# A helical minibinder against a Rieske (2Fe-2S) protein

The target was a Rieske (2Fe-2S) protein from Cellvibrionaceae.

Target sequence: MFHPLEKLHLLHEGYKRAFKVGHLHLLLIQSEGRTFLIENRCPHMDSPLGNGSVRQDIIRCPKHGIEFNLLTGKGSAPGCLAPLKIFTPAYEGNLIGIVL

Starting binder sequence: QQQQMSSSAAEAAELIRELKKYIRMALQHIEDLERIIRAAKKEKDGDKKKELKRDFRHTLRKLRRDIRQVRITLRKLRKAMKKNQ

Predicted complex (target, then binder):
Amino acid sequence: MFHPLEKLHLLHEGYKRAFKVGHLHLLLIQSEGRTFLIENRCPHMDSPLGNGSVRQDIIRCPKHGIEFNLLTGKGSAPGCLAPLKIFTPAYEGNLIGIVL
Amino acid sequence: QQQQMSSSAAEAAELIRELKKYIRMALQHIEDLERIIRAAKKEKDGDKKKELKRDFRHTLRKLRRDIRQVRITLRKLRKAMKKNQ
């Protein structure tokens, strides 16, 4: 089932907004000409990522500063951390969203 | 001398990164235009169809801006390469 999140024309460079679909906490990001849809939860300590900074396809967790690659989900810090949960955006008409 | 070459190479690399960014933005806006056209052709509600046509025009303007930025970035890159001659 398609769950709309945002209108396409409202996306812009630097867009970052949190959404909730059922129990799922999502973060929609547009950076460097790419659109990312990730779980709004840092794998390190489960803190929200919504206030994290985004730069060059990297999101930095605001709690401990751990960085994750938005393309792969891999953390850049040493250690074995679970990757970010990444979703593929879905599109319907002039809307971007998620199919669950 | 090493620092000068490294700084000039860093400028060119940054401009190439910006170029890739604007090309990706343009490609994304082209995809959006296709989605909006398909939706507008199927839409029977007049008000929603007008909204889709407005979204098309807005997205087309964004694409034109992306293309302009590509041209600007190419000009800057040519100037950066000329400085190293």

All structures and outcomes described here were predicted by computation, and none was measured.

## Helix 1 and the target's loop around G33

The first variant carried S8E, and its predicted affinity for the target was essentially unchanged. Position 8 lay near the beginning of the binder's helix 1, where neither serine nor glutamate made a lasting contact with the target. The added negative charge apparently had nothing to act on, and the starting design remained the incumbent.

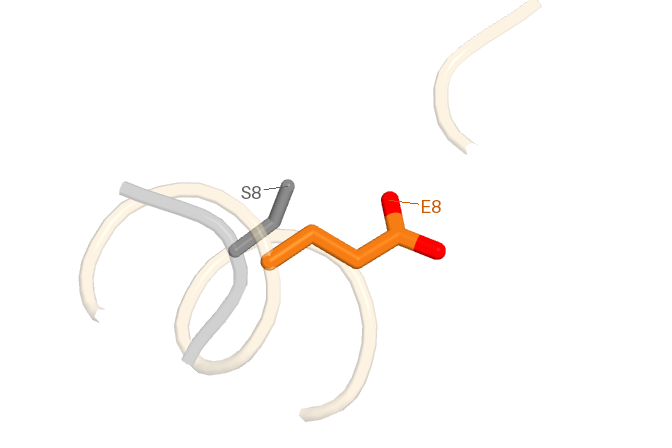
The S8E site, with the old side chain in gray and the new one in orange; target residues, blue in these close-ups, are too distant to appear here. The close-ups each come from a single predicted structure, whose polar contacts are dashed; only those that persist from model to model count as bonds in the text.

Under R24S, further along helix 1, the modelled interface became weaker. The arginine had donated a hydrogen bond to the backbone of target E32 and lain against target G33 and R34, whereas serine only grazed E32 and G33. Removing a positive charge from beside target R34 might have been a relief, but the lost reach and hydrogen bond seem to have mattered more. R24 stayed.

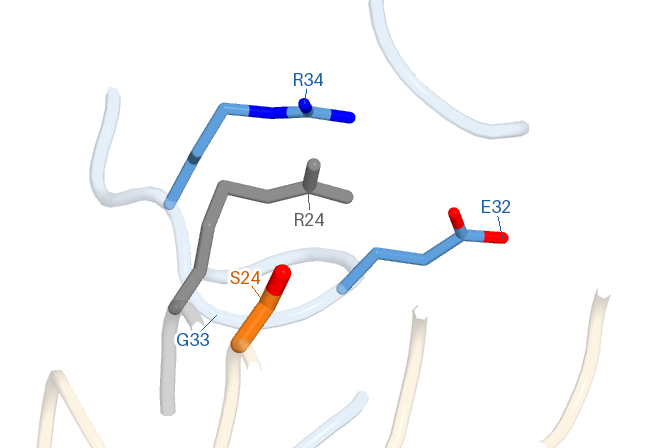
R24S, with target residues E32, G33 and R34.

The D32Y variant's predicted affinity for the target increased. In helix 1 of the binder, the aspartate had rested against target L8, a poor chemical match for a carboxylate. Tyrosine covered both L8 and L11 of the target and hydrogen-bonded to its T35, so the gain plausibly came from giving the leucines an aromatic partner that still had a polar tip.

Nearby, binder R24 gained a salt bridge to target E32, while binder M25 and Q28 settled against target E32 and G33, respectively. Binder K62 lost its hydrogen bond to the backbone of target L11. This variant became the incumbent.

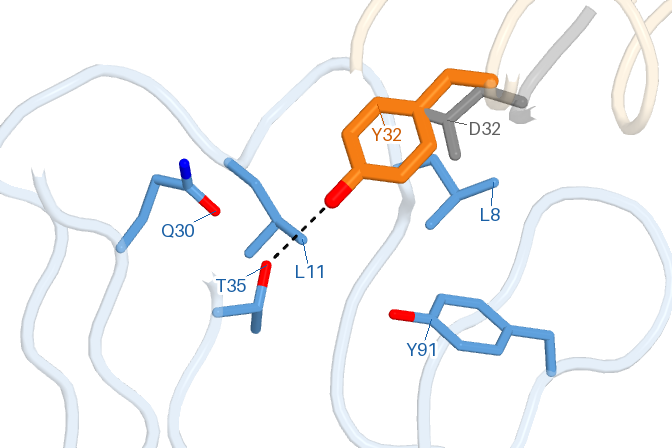
D32Y, with target residues L8, L11, Q30, T35 and Y91.

The next change was K21E/Q28M/Y32F, all in helix 1, and the binder's predicted hold on the target was far looser. In the incumbent, K21 had leaned on target E32, Q28 had hydrogen-bonded to target Q30 and T35, and Y32 had also bonded to T35. The variant could not be placed reliably on the target, so there were no new contacts to read. An acid beside target E32 and the removal of the polar groups facing T35 were both reasonable suspects, but their effects could not be separated. The set was discarded.

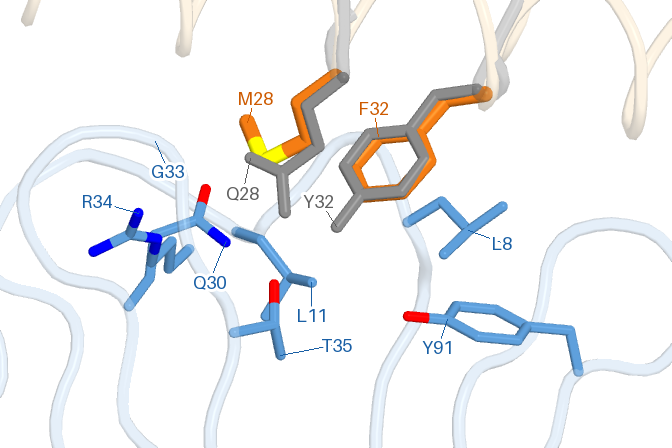
Y32F and Q28M, with target residues including L8, L11, Q30 and T35.

## Both helices near target K7, H9 and N94

After A39M/E51M/K62H, computed affinity for the target was greatly reduced. In helix 1, M39 kept alanine's contact with target G93 and extended to N94, which binder I36 no longer touched. In helix 2, M51 gave up the salt bridge to target K7 and H62 lost lysine's hydrogen bond to the backbone of target H9, with neither finding another partner. These polar losses probably outweighed any added packing, although no single mutation could be blamed. None was kept.

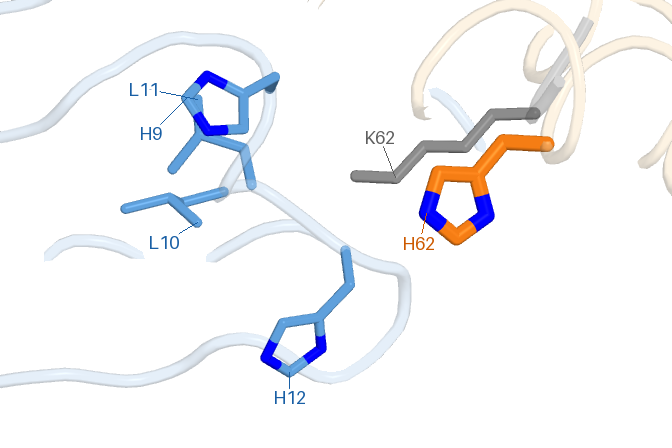
K62H, with target residues H9, L10, L11 and H12.

With I36Y, the predicted interface grew stronger. Position 36 sat one turn beyond Y32 on helix 1, and its isoleucine had reached only target N94. Tyrosine kept that contact, met target L8 and hydrogen-bonded to the backbone of target H9, suggesting that a longer, flatter side chain could span the gap between the target's short helix and its N94 loop.

Binder E51 also gained a hydrogen bond to target N94. In exchange, binder Y32 lost its contacts with target L11 and T35, and binder M25 came away from target E32. I36Y joined D32Y in the incumbent.

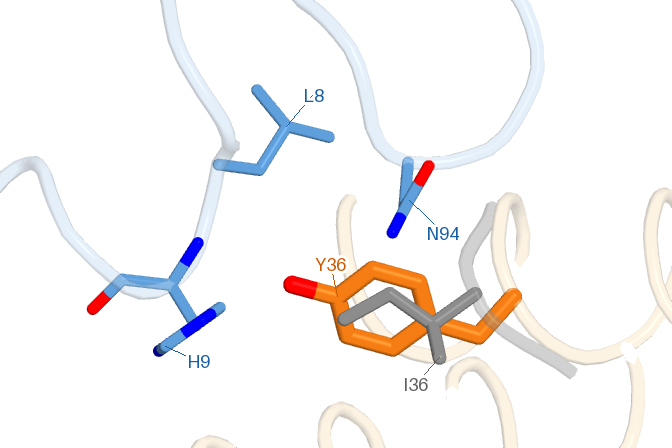
I36Y, with target residues L8, H9 and N94.

The L52A variant's predicted affinity fell sharply. This helix 2 leucine had nestled against target N94, which alanine no longer reached. The hydrogen bond from binder E51 to N94 disappeared too, as did the more distant salt bridge between binder R24 and target E32. Such a large effect suggested that the leucine's bulk helped seat the binder as a whole. L52 was retained.

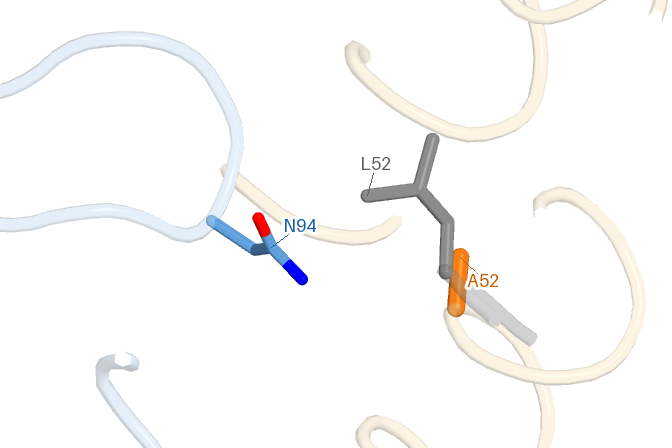
L52A, with target residue N94.

Then came Y36R/E51T/K62Y, and the modelled hold on the target was much looser. The mutations replaced the helix 1 ring lying against target L8 and N94, the helix 2 carboxylate paired with target K7 and N94, and the amine bonded to the backbone of target H9. No dependable bound arrangement emerged, so any explanation was tentative. Arginine may have been unwelcome near the target's L8 and positively charged K7, but the helix 2 losses could also have been enough. The incumbent stood.

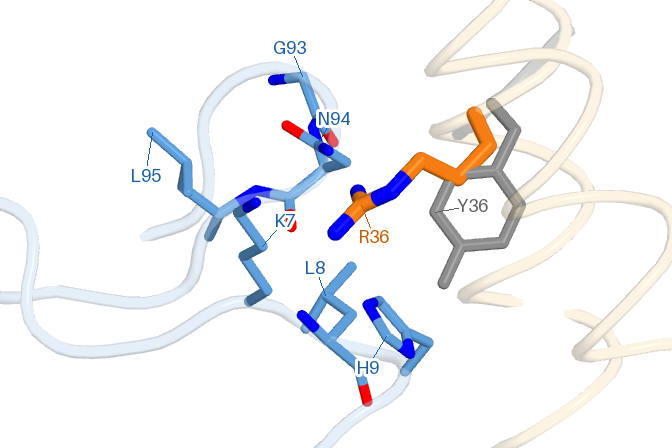
Y36R, with the variant laid onto the earlier design's pose beside target residues including K7, L8, H9 and N94.

## Outlying positions and the contacts around target E32 and H9

Predicted affinity after K53R was about the same. Although position 53 directly followed L52 in helix 2, neither lysine nor arginine there engaged the target consistently. Consecutive side chains on a helix point roughly a hundred degrees apart, so neighbours can have very different roles. The mutation was not carried forward.

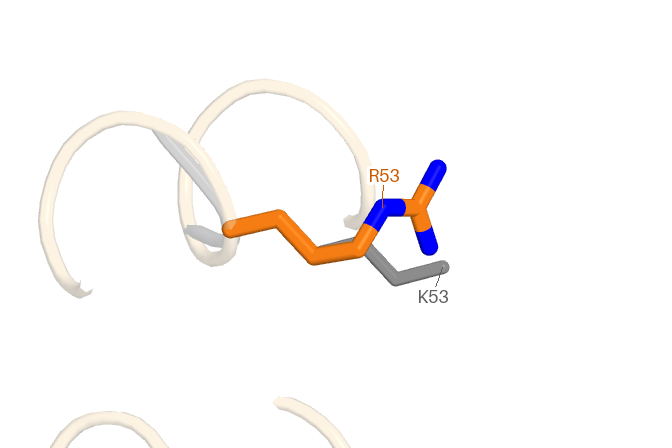
K53R, with no target residue near enough to be drawn.

Under M5L, the computed interface became neither stronger nor weaker. This exchanged one hydrophobic side chain for another near the binder's N terminus, and neither formed a persistent contact with the target. The incumbent kept its methionine.

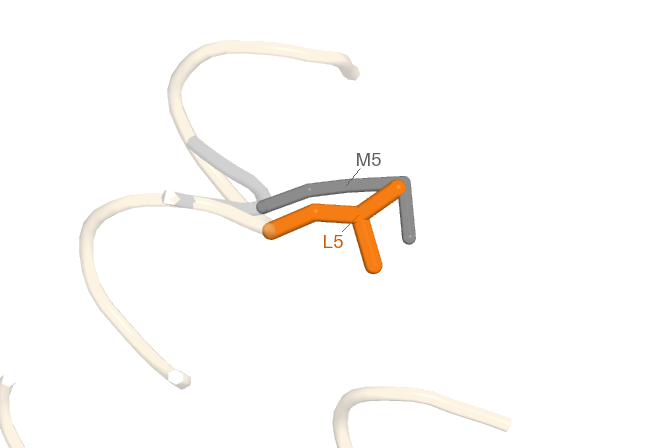
M5L, with no target residue within drawing distance.

The K21I variant's predicted affinity was maintained. Isoleucine lay against target E32 from helix 1, as lysine had, while binder R24 picked up contact with target G33 and lost its salt bridge to E32. A positive charge at position 21 therefore seemed dispensable, perhaps because the lysine had mainly contributed its aliphatic stem. The incumbent did not change.

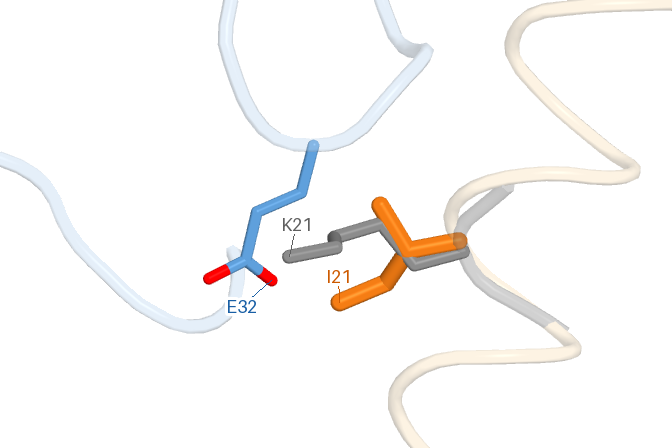
K21I, with target residue E32.

The change K21Y/Q28M/K62E left the binder with a far looser predicted hold. Y21 touched target E13 as well as E32. M28 lay against target Q30 and G33 but could not reproduce glutamine's hydrogen bonds to Q30 and T35. In helix 2, E62 lost the bond to the backbone of target H9, as expected when a donor is replaced by a carboxylate.

Elsewhere, binder Y32 gained a hydrogen bond to target Q30, and binder M25 lost contact with target E13. The missing polar interactions at positions 28 and 62 offered the likeliest explanation, though neither loss was tested alone. The variant was dropped.

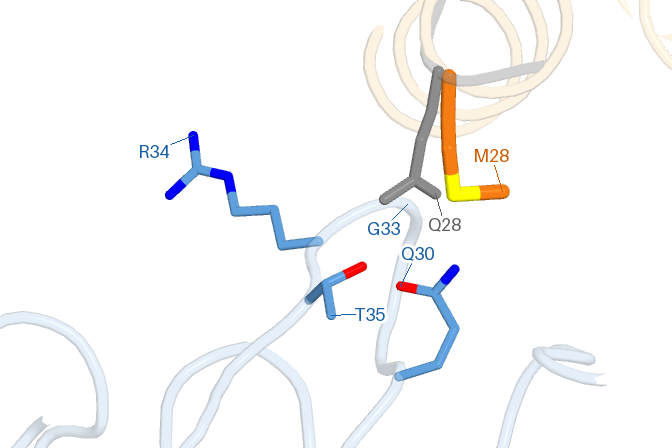
Q28M, with target residues Q30, G33, R34 and T35.

After K62R alone, modelled affinity was effectively unchanged. Arginine preserved the hydrogen bond from helix 2 to the backbone of target H9 and added a contact with target H12, which brought no evident benefit. This fitted a preference for a long, positively charged donor, since histidine, tyrosine and glutamate had each appeared here only in much poorer combinations. Lysine stayed in the incumbent.

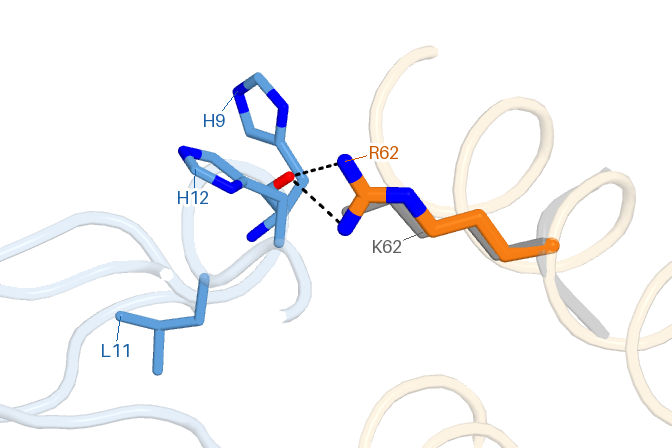
K62R, with target residues H9, L11 and H12.

With K21M/Y32F/R54E, the predicted interface was about as strong as before. M21 took over lysine's contact with target E32, F32 rested on target L8 as the tyrosine had, and position 54 in helix 2 had no regular partner with either charge. The hydroxyl of binder Y32 thus appeared expendable in this background, where its bond to target T35 had already gone. That did not settle its role in the design before I36Y. These mutations were not adopted.

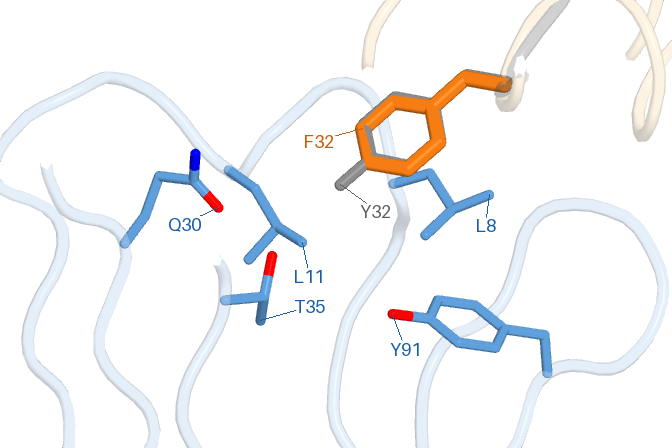
Y32F, with target residues L8, L11, Q30, T35 and Y91.

The R17E variant's computed affinity held steady. Arginine at this helix 1 position had formed a salt bridge with target E32, and glutamate made no lasting contact in its place. The contacts alone did not explain why the loss cost so little, although salt bridges at an exposed rim often contribute little because water competes for both charges. R17 remained.

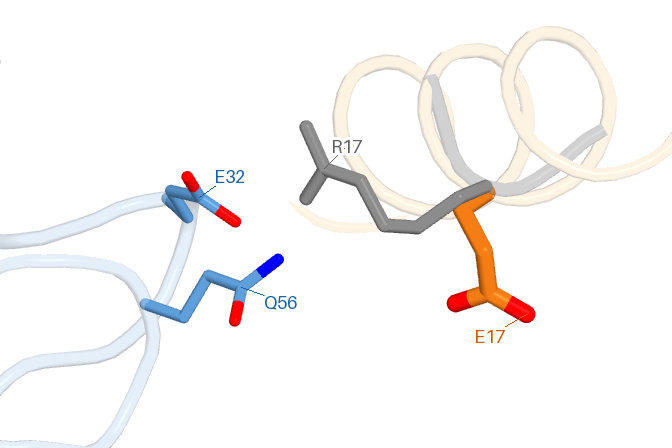
R17E, with target residues E32 and Q56.

## The target's short helix and adjoining strands

After E34M/H58I/L74R, predicted affinity for the target improved. In helix 2, H58 had only brushed target H9, whereas isoleucine made a fuller contact with it. Binder positions 34 in helix 1 and 74 in helix 2 had no sustained contact with the target before or after. A branched hydrophobic side chain against the target histidine was the most visible explanation, but the other mutations could have acted through the binder's own fold. The whole set passed into the new incumbent.

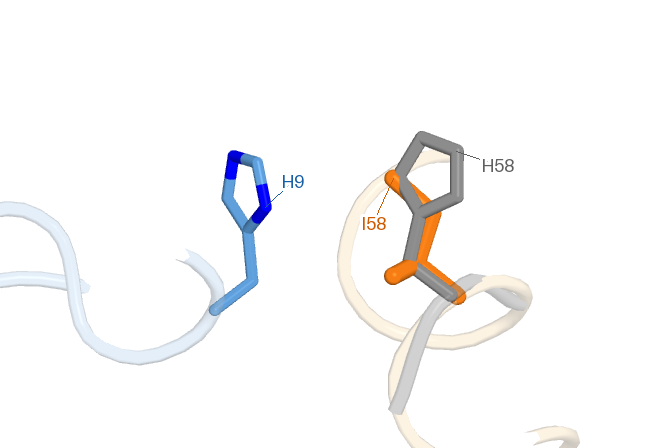
H58I, with target residue H9.

Under Q28Y/Y32L/Y36F, on successive turns of helix 1, the modelled interface weakened. Y28 lay against target Q30 and still hydrogen-bonded to it, but lacked glutamine's bond to target T35. L32 kept contact with target L8, and F36 with L8 and N94. Binder M25 came away from target E13 and G33.

Binder K62 regained its bond to the backbone of target L11, and binder R54 no longer sat near the like charge of target K7, but these changes evidently did not compensate. The lost T35 bond, the displaced M25 or the smaller surface at position 32 could each have contributed. The incumbent was kept.

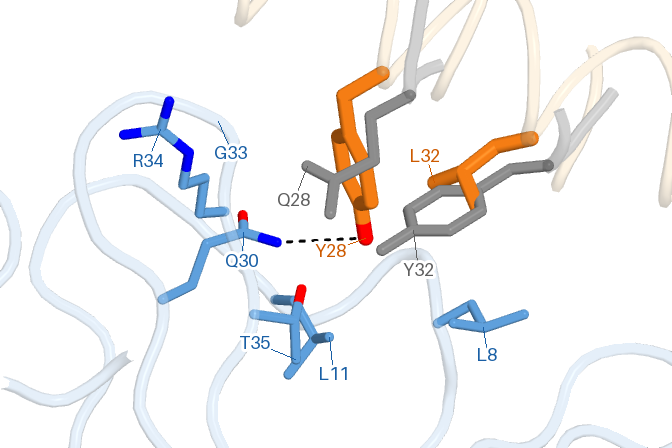
Q28Y and Y32L, with target residues including L8, L11, Q30 and T35.

## The interface as a whole

The best design overall carried D32Y/E34M/I36Y/H58I/L74R. It was predicted to bind far better than the starting design, and its interface was modelled with confidence.

Final binder sequence: QQQQMSSSAAEAAELIRELKKYIRMALQHIEYLMRYIRAAKKEKDGDKKKELKRDFRITLRKLRRDIRQVRITRRKLRKAMKKNQ

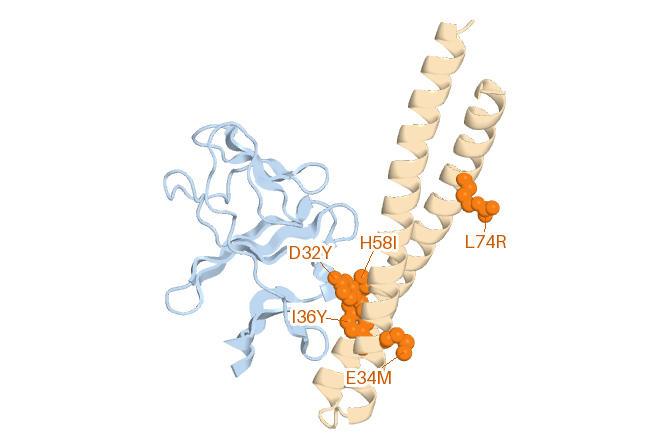
The final complex, with the target in pale blue, the binder in pale orange and the side chains that differ from the start as orange spheres.

On helix 1, the predictions favored aromatic side chains at positions 32 and 36, against target L8 and, from 36, N94. Each tyrosine helped as a single mutation, and since their initial hydrogen bonds were absent from the final model, the rings probably mattered most. The predictions also favored arginine's reach at position 24, toward the target's E32 loop. Glutamine at 28 appeared well suited to target Q30 and T35, although it was only ever replaced in combination.

On helix 2, the clearest preference was for leucine's bulk at position 52, against target N94. Combined mutations pointed less directly to an acid at 51 for target K7, a hydrophobic side chain at 58 for target H9, and lysine or arginine at 62 for the H9 backbone. Binder R35 and D55 also met the target but were never varied, while positions 5, 8, 17, 21 and 53 tolerated single substitutions.

The changes to avoid, by these predictions, were shortening binder R24 or L52 and making combinations that stripped the polar contacts from Q28, E51 or K62. The favored binder brought broad nonpolar surfaces to target L8 and H9 while keeping those surrounding polar contacts in place.